# Mutating an antibody Fv against LSm1

The target was U6 snRNA-associated Sm-like protein LSm1, from Fagales.

Target sequence: MSWAGSADMYLCTSLANYLDKKVLLQLRDGRMLIGVLRSFDQFANAVLQGAYERIIVGNLYCDMRLGLYVVRGENILLTGELDLESEEVLPQHMTRVSEPEIKRAQKAEKEAAVLQRSIRKRFDFLDLE

Starting heavy (HC) and light (LC) chains, each numbered sequentially: VH: EVQLQQSGAELVKAGASVKLSCPASGLNFTKSIMHWVKQRPEQGLEWIGRIVPSKGSTKFDPKFQGKATITADTSSNTAYLQLSSLTSEDTAVYYCARSRHGGMDYWGQGTTLTVSS VL: DIQMTQSSSSFSVSLGDRVTITCKATEDIEWRVAWYQQKPGSAPRLLISGVDDLQTGVPSRFSGSGSGKDYTLSITSLQTEDVATYYCQQYLSVPRTFGGGTKLEIK

Predicted complex (target, then binder):
Amino acid sequence: MSWAGSADMYLCTSLANYLDKKVLLQLRDGRMLIGVLRSFDQFANAVLQGAYERIIVGNLYCDMRLGLYVVRGENILLTGELDLESEEVLPQHMTRVSEPEIKRAQKAEKEAAVLQRSIRKRFDFLDLE
Amino acid sequence: EVQLQQSGAELVKAGASVKLSCPASGLNFTKSIMHWVKQRPEQGLEWIGRIVPSKGSTKFDPKFQGKATITADTSSNTAYLQLSSLTSEDTAVYYCARSRHGGMDYWGQGTTLTVSS
Amino acid sequence: DIQMTQSSSSFSVSLGDRVTITCKATEDIEWRVAWYQQKPGSAPRLLISGVDDLQTGVPSRFSGSGSGKDYTLSITSLQTEDVATYYCQQYLSVPRTFGGGTKLEIK
Repeated sequence: MSWAGSADMYLCTSLANYLDKKVLLQLRDGRMLIGVLRSFDQFANAVLQGAYERIIVGNLYCDMRLGLYVVRGENILLTGELDLESEEVLPQHMTRVSEPEIKRAQKAEKEAAVLQRSIRKRFDFLDLE
Repeated sequence: EVQLQQSGAELVKAGASVKLSCPASGLNFTKSIMHWVKQRPEQGLEWIGRIVPSKGSTKFDPKFQGKATITADTSSNTAYLQLSSLTSEDTAVYYCARSRHGGMDYWGQGTTLTVSS
Repeated sequence: DIQMTQSSSSFSVSLGDRVTITCKATEDIEWRVAWYQQKPGSAPRLLISGVDDLQTGVPSRFSGSGSGKDYTLSITSLQTEDVATYYCQQYLSVPRTFGGGTKLEIK
């Protein structure tokens, strides 16, 4: 956006429509937060009640409870209202796992991605014909 | 004020069917999940099933599959429970209740069903 | 299906007591527990959702705690109006099963 005041104004207008609703917030760092929007300020910093982070790795997921949580407005990419059935009925092939299991899966996924990029950089550097 | 005004007590013969109603007021019916709960005399609570009125989708405890039918009418903001092939085991108080994303925060007063032989 | 067990069906209590009611799930229910109070002749009343989220109008002497499969409802300084039957319920998945109930009785 060309100026920060305009971005904050549009986000605040959107957040007002979600007051006292259970929302999904997609953050810039990739996190997905779910909770009831209780308040926000002029910078679109938001307070979620009963918040949790949903971590998805492949077909695995884990919900990590945060409780009362403050989200900085600058980190919010997307806001949506959570569907009523989505808490009871997950997409097919999703498997609920423990926090240690999802953390291990996240680490393995990151390490695999780093290795893949490292191999590509070696080939790029060689400039094969 | 939120109210779930359940239909009045019913006395019904074994083998018959009954349809209980739960008109709701003071809440957003299409943004709610409507539940039915059974309680036999001096017994605990049994969850029967629920409906999402905006979609008409239902889920039931397996024990009530084939016994219970749950419907909703969004024009009248009313949930219904139909029980078929009634037996003495169906004699109970039946509650309707509302939830959204947690526990059932509003309950009807209950409808007493008595099944006579 | 997830079953909920309340180990005590009743407690004899005195006014002013601290009372702790426990509930155990057969699977990890990830804080998705609700607690209800029911007095004779009345519908249940929601006290707590989400393990520790007290509902509007519920006295602060009620509190909830727990994680995983094990959850508790606590009442500090028991009052006369707290004499009732208490149920836990999981709402992680359907069917949304209740515990068997714990009845509080005055000594």

All structures and binding effects here were predicted from computer models, not measured.

## 1. HC K55R and HC H101E

HC K55, in CDR-H2, formed salt bridges with target D83 and E85. HC H101, in CDR-H3, lay against target K22, L84 and E87, hydrogen-bonding to the last. The pair of mutations was evaluated for its predicted effect on binding, and the call was unfavorable.

HC R55 kept the bridges, but HC E101 left target L84 and E87 and rested on K22 and V36. Elsewhere, LC R32 gained a bridge to target E87, while HC R50 lost one to target E85. A carboxylate may have been unwelcome near this acidic stretch, though the two mutations were not separated here. The starting design remained the incumbent, the best so far.

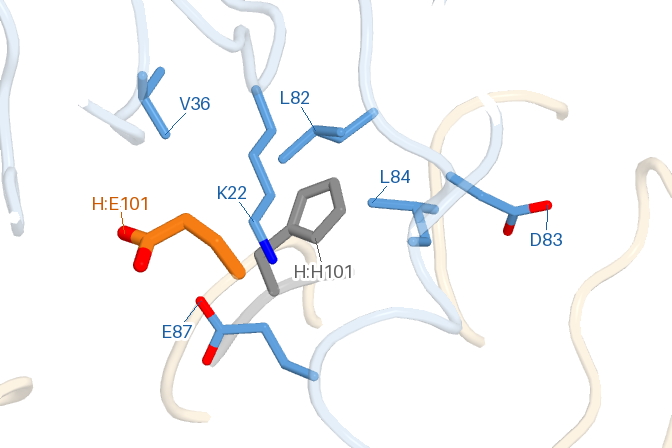
HC H101E near target K22, V36, L84 and E87, with the old side chain gray, the new one orange and target residues blue. The close-ups each come from a single predicted structure, whose polar contacts are dashed; the text follows the consensus of the predictions, so the two can differ.

## 2. HC K31Y

HC K31, in CDR-H1, formed a salt bridge with target E81. Under K31Y, predicted binding was better.

The tyrosine lay against target K21 and L84 and hydrogen-bonded to the backbone of K22. A neutral, polar side chain probably suited a patch flanked by lysines better than another positive charge did. This variant became the incumbent.

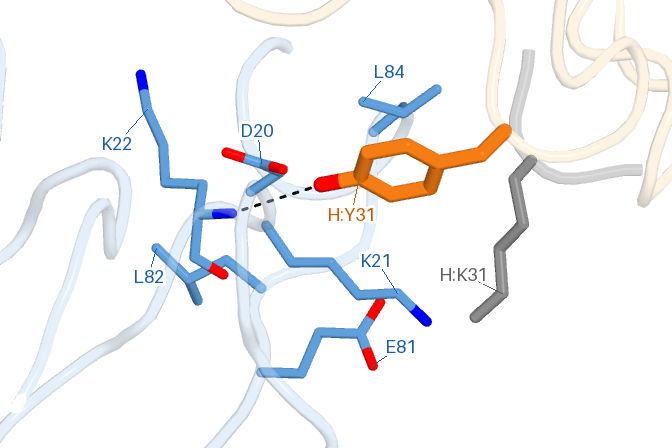
HC K31Y among target K21, K22, E81 and L84.

## 3. HC Y31K and HC S32N

HC Y31 contacted target K21, L84 and the K22 backbone, while its neighbor HC S32 only grazed target L84. The predicted consequence of these mutations for complex formation was a loss.

The restored lysine sat close to the like charge of target K21, and HC N32 still only brushed target L84. Repulsion and the missing tyrosine contacts were plausible causes, consistent with variant 2, although a cost from S32N could not be excluded. Neither mutation was kept.

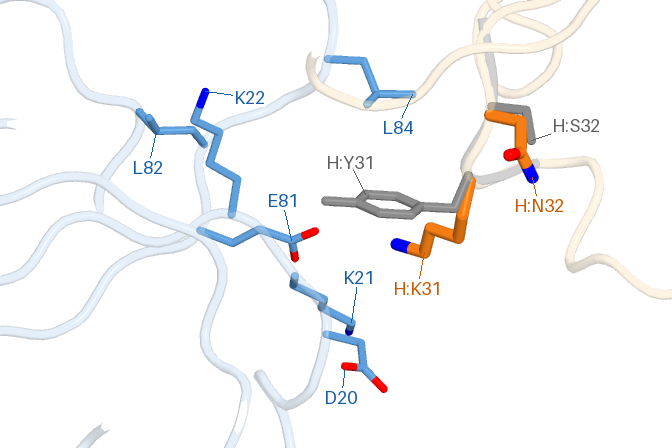
HC Y31K and HC S32N near target K21, K22 and L84.

## 4. HC R100L and LC W31F

HC R100, in CDR-H3, sat near another positive charge, target R38. LC W31, in CDR-L1, rested on target Y52 and R65. The variant was a keeper, predicted to bind better.

HC L100 made nonpolar contact with target V36 and L84, and LC F31 fitted against target Y52, D63 and R65. HC Y31 and H101 gained hydrogen bonds to the target L82 backbone and K22, respectively, while LC G50 lost its backbone bond to target R65. Relief of repulsion and a better ring fit could each have helped. Both mutations entered the incumbent.

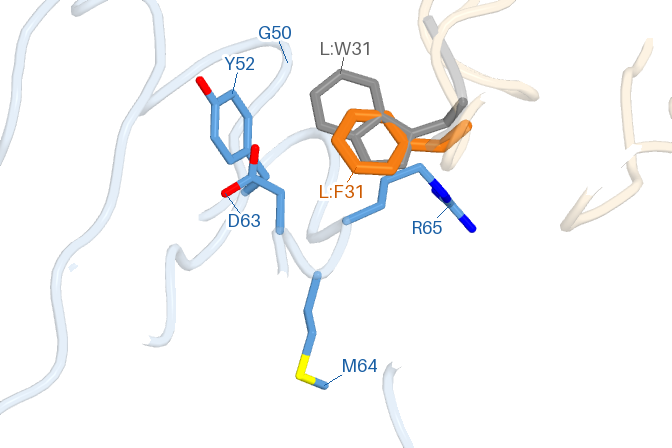
LC W31F beside target Y52, D63 and R65.

## 5. LC F31Y

LC F31 lay against the target strand residues Y52, D63 and R65. When F31Y was evaluated for predicted binding, the call was unfavorable.

The tyrosine retained contact only with target R65. Its hydroxyl, the sole chemical difference, may have been too bulky or too costly to strip of water at this site. Phenylalanine stayed.

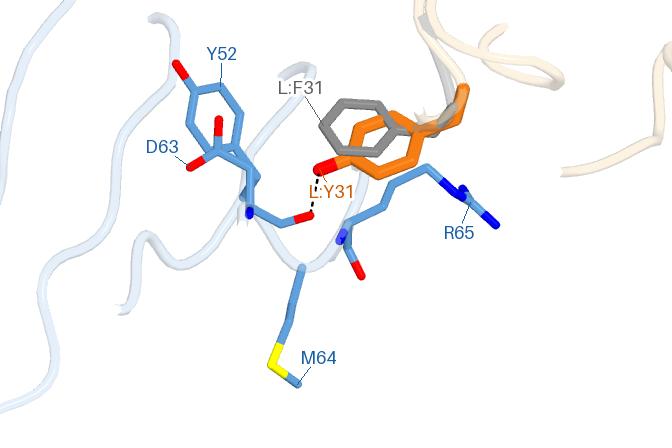
LC F31Y with target Y52, D63 and R65.

## 6. HC Y31N and LC E30T

HC Y31 touched target K21, E81 and L84 and hydrogen-bonded to the K22 and L82 backbones. LC E30, in CDR-L1, formed a salt bridge with target R96 but also sat near the acidic target D63. With both mutations, modelled binding was better.

HC N31 hydrogen-bonded to the backbone of target D20, LC T30 only skimmed target D63 and R96, and HC L100 lost touch with target L84. The interface thus improved while shedding contacts. Removing the repulsion with target D63, or forming a well-placed backbone bond, may have outweighed the losses. Both mutations were carried forward.

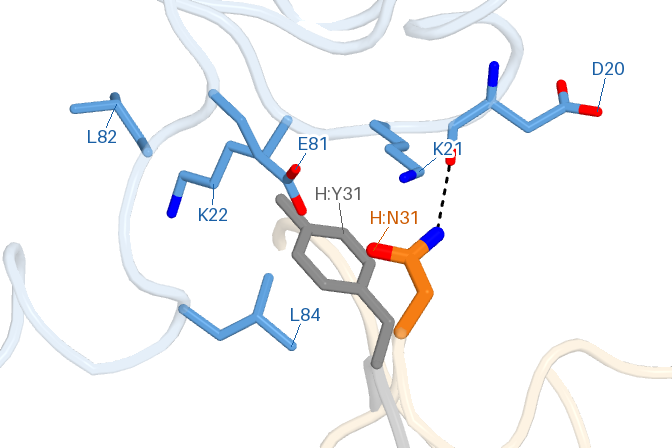
HC Y31N near target D20, K21, K22 and E81.

## 7. HC H101N and LC F31Y

In the incumbent, HC H101 now lay across target K22, G35, V36, G50 and Y52, hydrogen-bonding to the G50 backbone. LC F31 contacted target Y52, D63 and R65. For complex formation, the two mutations meant a predicted loss.

HC N101 kept the backbone bond and added one to target K22, but no longer reached G35 or Y52. LC Y31 lost target D63, and LC V51 lost target R65, although HC L100 regained target L84. Since F31Y had already been unfavorable alone, the asparagine could not be judged separately. The incumbent stood.

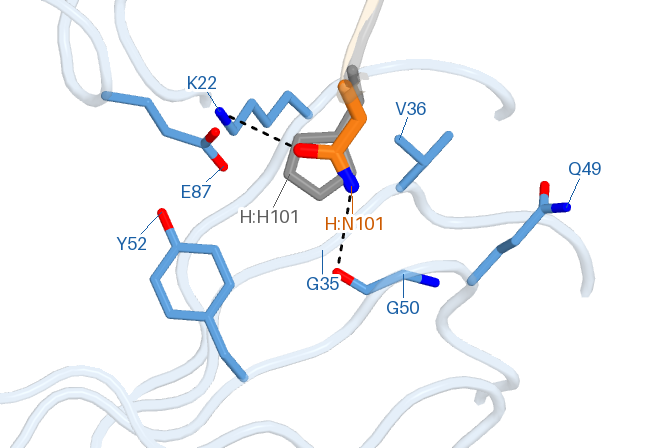
HC H101N with target K22, G35, V36, G50 and Y52.

## 8. LC F31N

The ring of LC F31 sat against target Y52, D63 and R65. The F31N variant was dropped, with far worse predicted binding.

No reliable bound arrangement emerged, so its contacts could not be read. A small polar amide presumably could not replace the broad face that phenylalanine offered to the target's tyrosine and arginine.

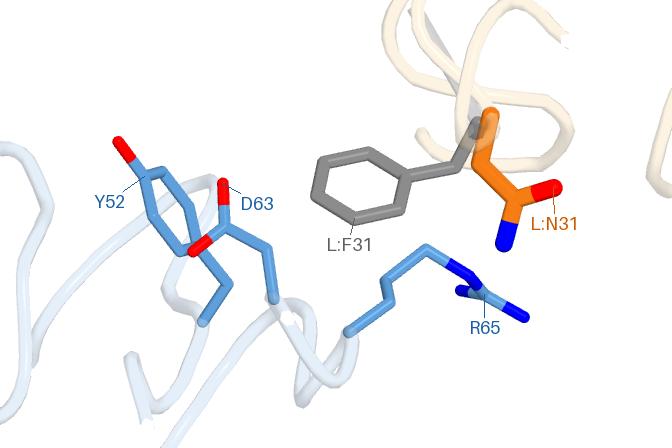
LC F31N laid onto the earlier design's pose, beside target Y52, D63 and R65.

## 9. HC N31G

HC N31 hydrogen-bonded to the backbone of target D20. N31G was assessed for its computed effect on binding, and the call was strongly unfavorable.

Glycine made only glancing contact with target L84, and a new contact between HC V52 and target E85 did not compensate. Removing the side chain probably cost both an anchoring hydrogen bond and some rigidity in CDR-H1. Asparagine was retained.

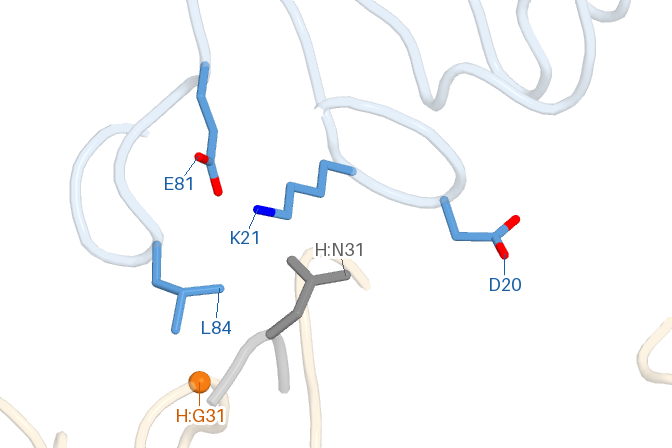
HC N31G near target D20, K21, E81 and L84.

## 10. LC F31H

Here a different ring replaced LC F31, the partner of target Y52, D63 and R65. Under F31H, binding was predicted to be far worse.

The complex could not be modelled with confidence. Aromaticity alone appeared insufficient, perhaps because imidazole is smaller and more polar than a phenyl ring. The incumbent was unchanged.

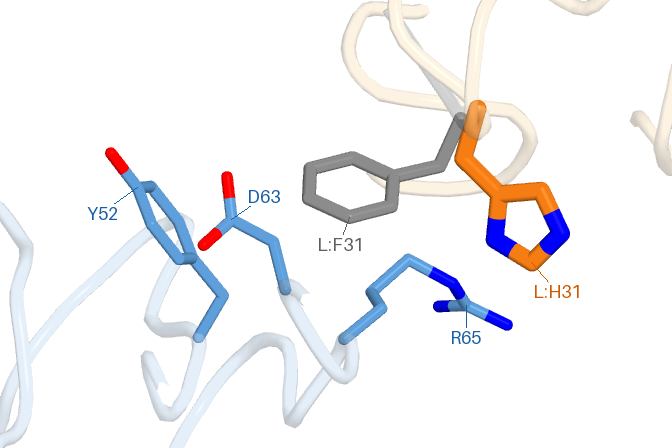
LC F31H superimposed on the earlier design's pose, with target Y52, D63 and R65.

## 11. LC V94T

LC V94, in CDR-L3, rested against E88 in a target helix. The expected consequence of V94T for complex formation was essentially no difference.

Threonine made the same contact. The two side chains share a branched shape, which seemed to matter more here than polarity. Valine stayed in the incumbent.

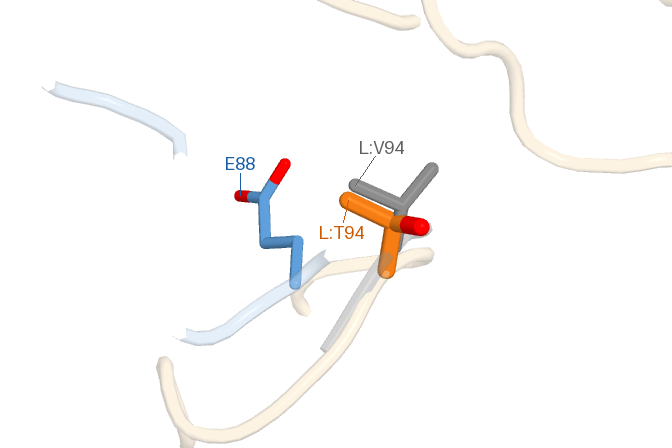
LC V94T next to target E88.

## 12. LC D52L

LC D52, in CDR-L2, formed a salt bridge with target R65. The D52L variant was one to discard, predicted to bind far worse.

Leucine still touched the arginine but could not pair with its charge. The heavy chain's contacts also shifted: HC H101 gained target L84 and E87, both it and HC L100 lost target V36, and HC N31 lost its bond to target D20. The salt bridge may therefore have helped to position the whole Fv.

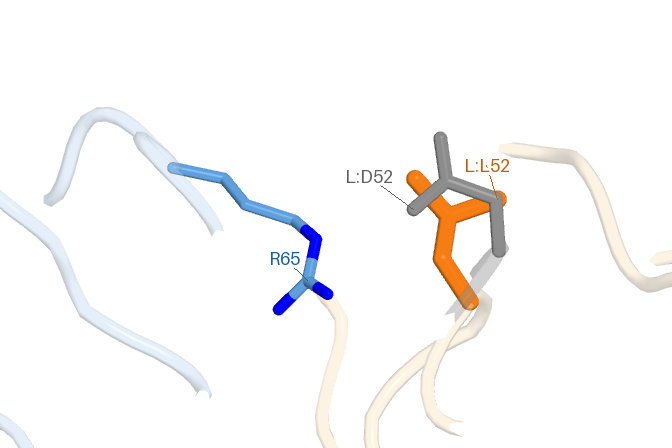
LC D52L beside target R65.

## 13. HC N31T

The incumbent's HC N31 reached the target D20 backbone through a hydrogen bond. Judged on predicted binding, N31T was unfavorable.

Threonine leaned against target K21 and did not make that bond. Its shorter, branched side chain probably could not reach the target backbone as asparagine and tyrosine had. The mutation was not adopted.

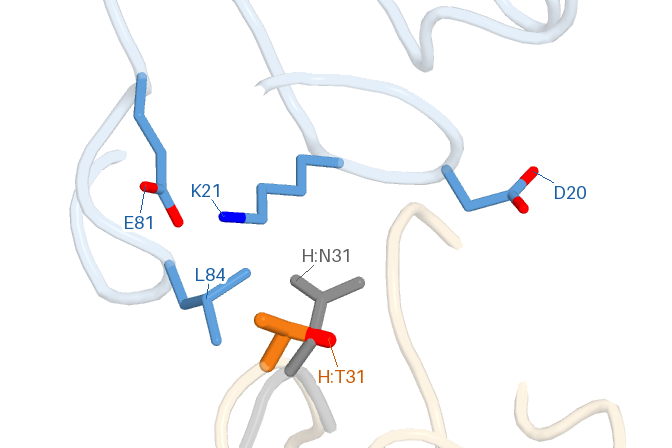
HC N31T with target D20 and K21.

## 14. LC G50Y and LC L92A

LC G50, in CDR-L2, lightly touched target R65, and LC L92, in CDR-L3, lay against target R96. With these mutations, computed binding was far worse.

LC Y50 met target G50, while LC A92 only grazed target residues E87 to L90. LC D28 and T30 picked up target R96, and LC R32 hydrogen-bonded to target Y52. However, HC N31 lost its bond to target D20, and HC R50 and S57 lost theirs to target E85. Added bulk at one site, lost bulk at the other, or both may have shifted the Fv. Neither mutation was retained.

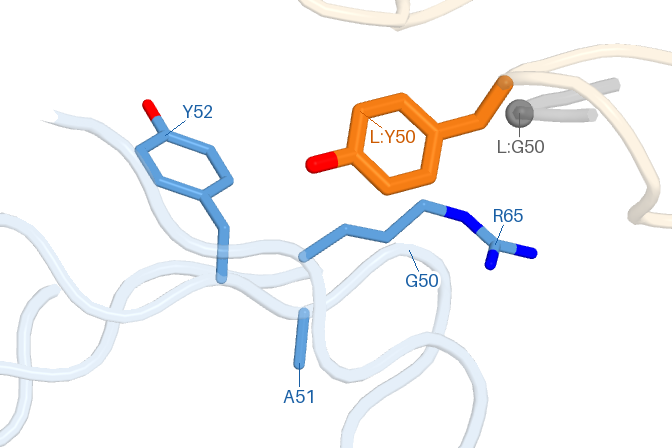
LC G50Y near target G50, A51, Y52 and R65.

## 15. LC T30L

LC T30 made only faint contact with target D63 and R96. The modelled effect of T30L on complex formation was a loss.

Leucine did settle against target R96, so the contacts did not readily explain the result. A larger nonpolar group may simply have suited these charged surroundings poorly. Threonine remained.

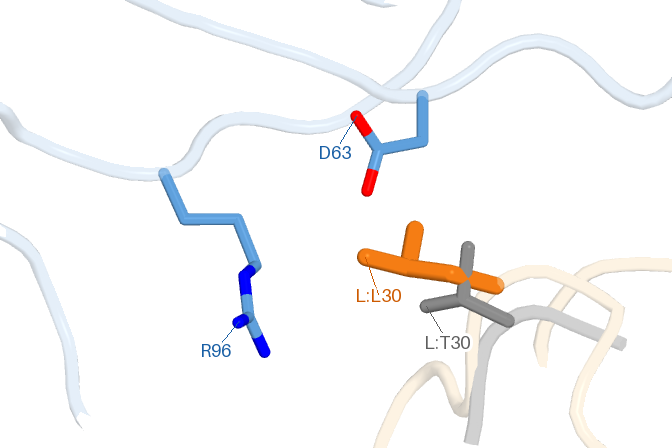
LC T30L with target D63 and R96.

## 16. LC F31L

This mutation put an aliphatic side chain where LC F31 met target Y52, D63 and R65. The F31L variant was rejected, with far weaker binding predicted.

It yielded no trustworthy model of the complex. Hydrophobicity alone seemed inadequate, and the series at this position pointed to a need for a sizeable, flat, largely nonpolar ring.

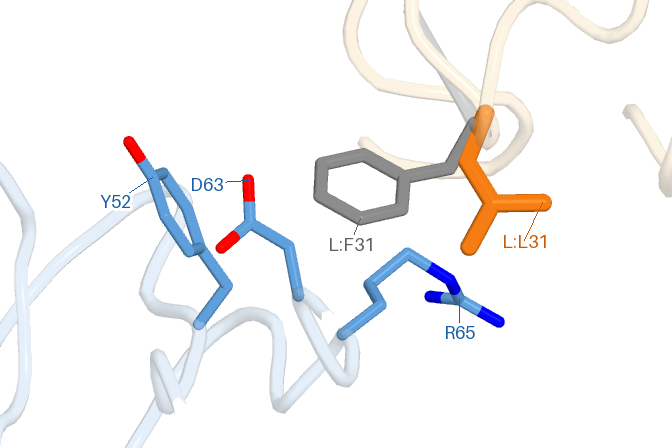
LC F31L placed on the earlier design's pose, near target Y52, D63 and R65.

## 17. HC K55R

HC K55 formed salt bridges with D83 and E85 in a target loop. K55R was evaluated alone for its predicted effect on binding, and the call was neutral.

Arginine preserved both bridges and also lay against target D83, suggesting that either positive side chain served. This made HC H101E the likelier source of the loss in variant 1, although the background had since changed. Lysine was kept.

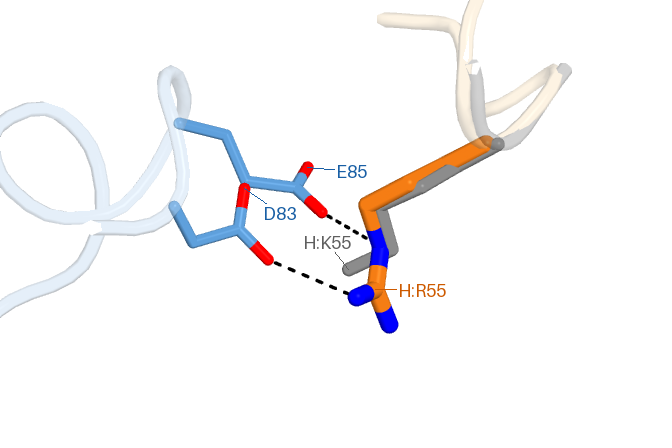
HC K55R facing target D83 and E85.

## What the predictions favored

The best design was variant 6, carrying HC K31N, HC R100L, LC E30T and LC W31F relative to the start. It was predicted to bind far better than the starting Fv, through a confidently modelled interface.

Final sequences: VH: EVQLQQSGAELVKAGASVKLSCPASGLNFTNSIMHWVKQRPEQGLEWIGRIVPSKGSTKFDPKFQGKATITADTSSNTAYLQLSSLTSEDTAVYYCARSLHGGMDYWGQGTTLTVSS VL: DIQMTQSSSSFSVSLGDRVTITCKATEDITFRVAWYQQKPGSAPRLLISGVDDLQTGVPSRFSGSGSGKDYTLSITSLQTEDVATYYCQQYLSVPRTFGGGTKLEIK

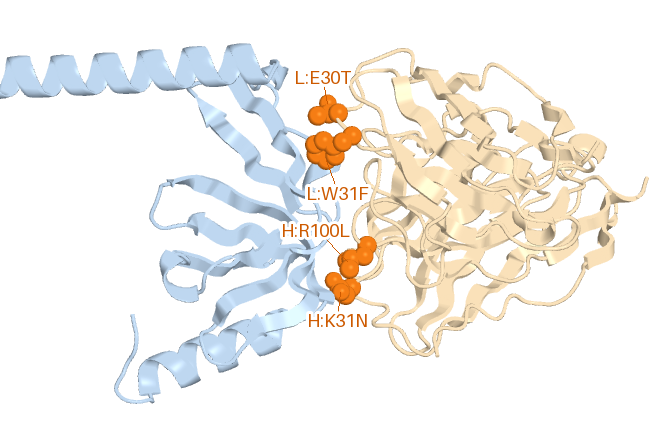
The final complex, with the target pale blue, the binder pale orange and side chains that differ from the start as orange spheres.

The predictions favored a light chain closely matched to target Y52, D63 and R65. LC 31 did best with phenylalanine. Tryptophan was workable and tyrosine a step down, while histidine, leucine and asparagine fared far worse. Target R65 also appeared to need the negative charge of LC D52. At LC 30, small, neutral threonine beat leucine and replaced glutamate in an improved pair.

On the heavy chain, the models favored a neutral side chain at HC 31 able to hydrogen-bond to the target backbone, as asparagine did at D20 and tyrosine at K22. Lysine, threonine and especially glycine were choices to avoid. HC L100 and H101 covered the target surface around V36, though neither was tested in isolation.

The target's acidic D83, E85 and E88 were met by positive charges from HC R50, HC K55 and LC R96, with arginine equally acceptable at HC 55 and threonine tolerated at LC 94. Overall, the predictions favored preserving these charge pairs, avoiding like charges near target K21, R38 and D63, and not enlarging LC G50 while shrinking LC L92.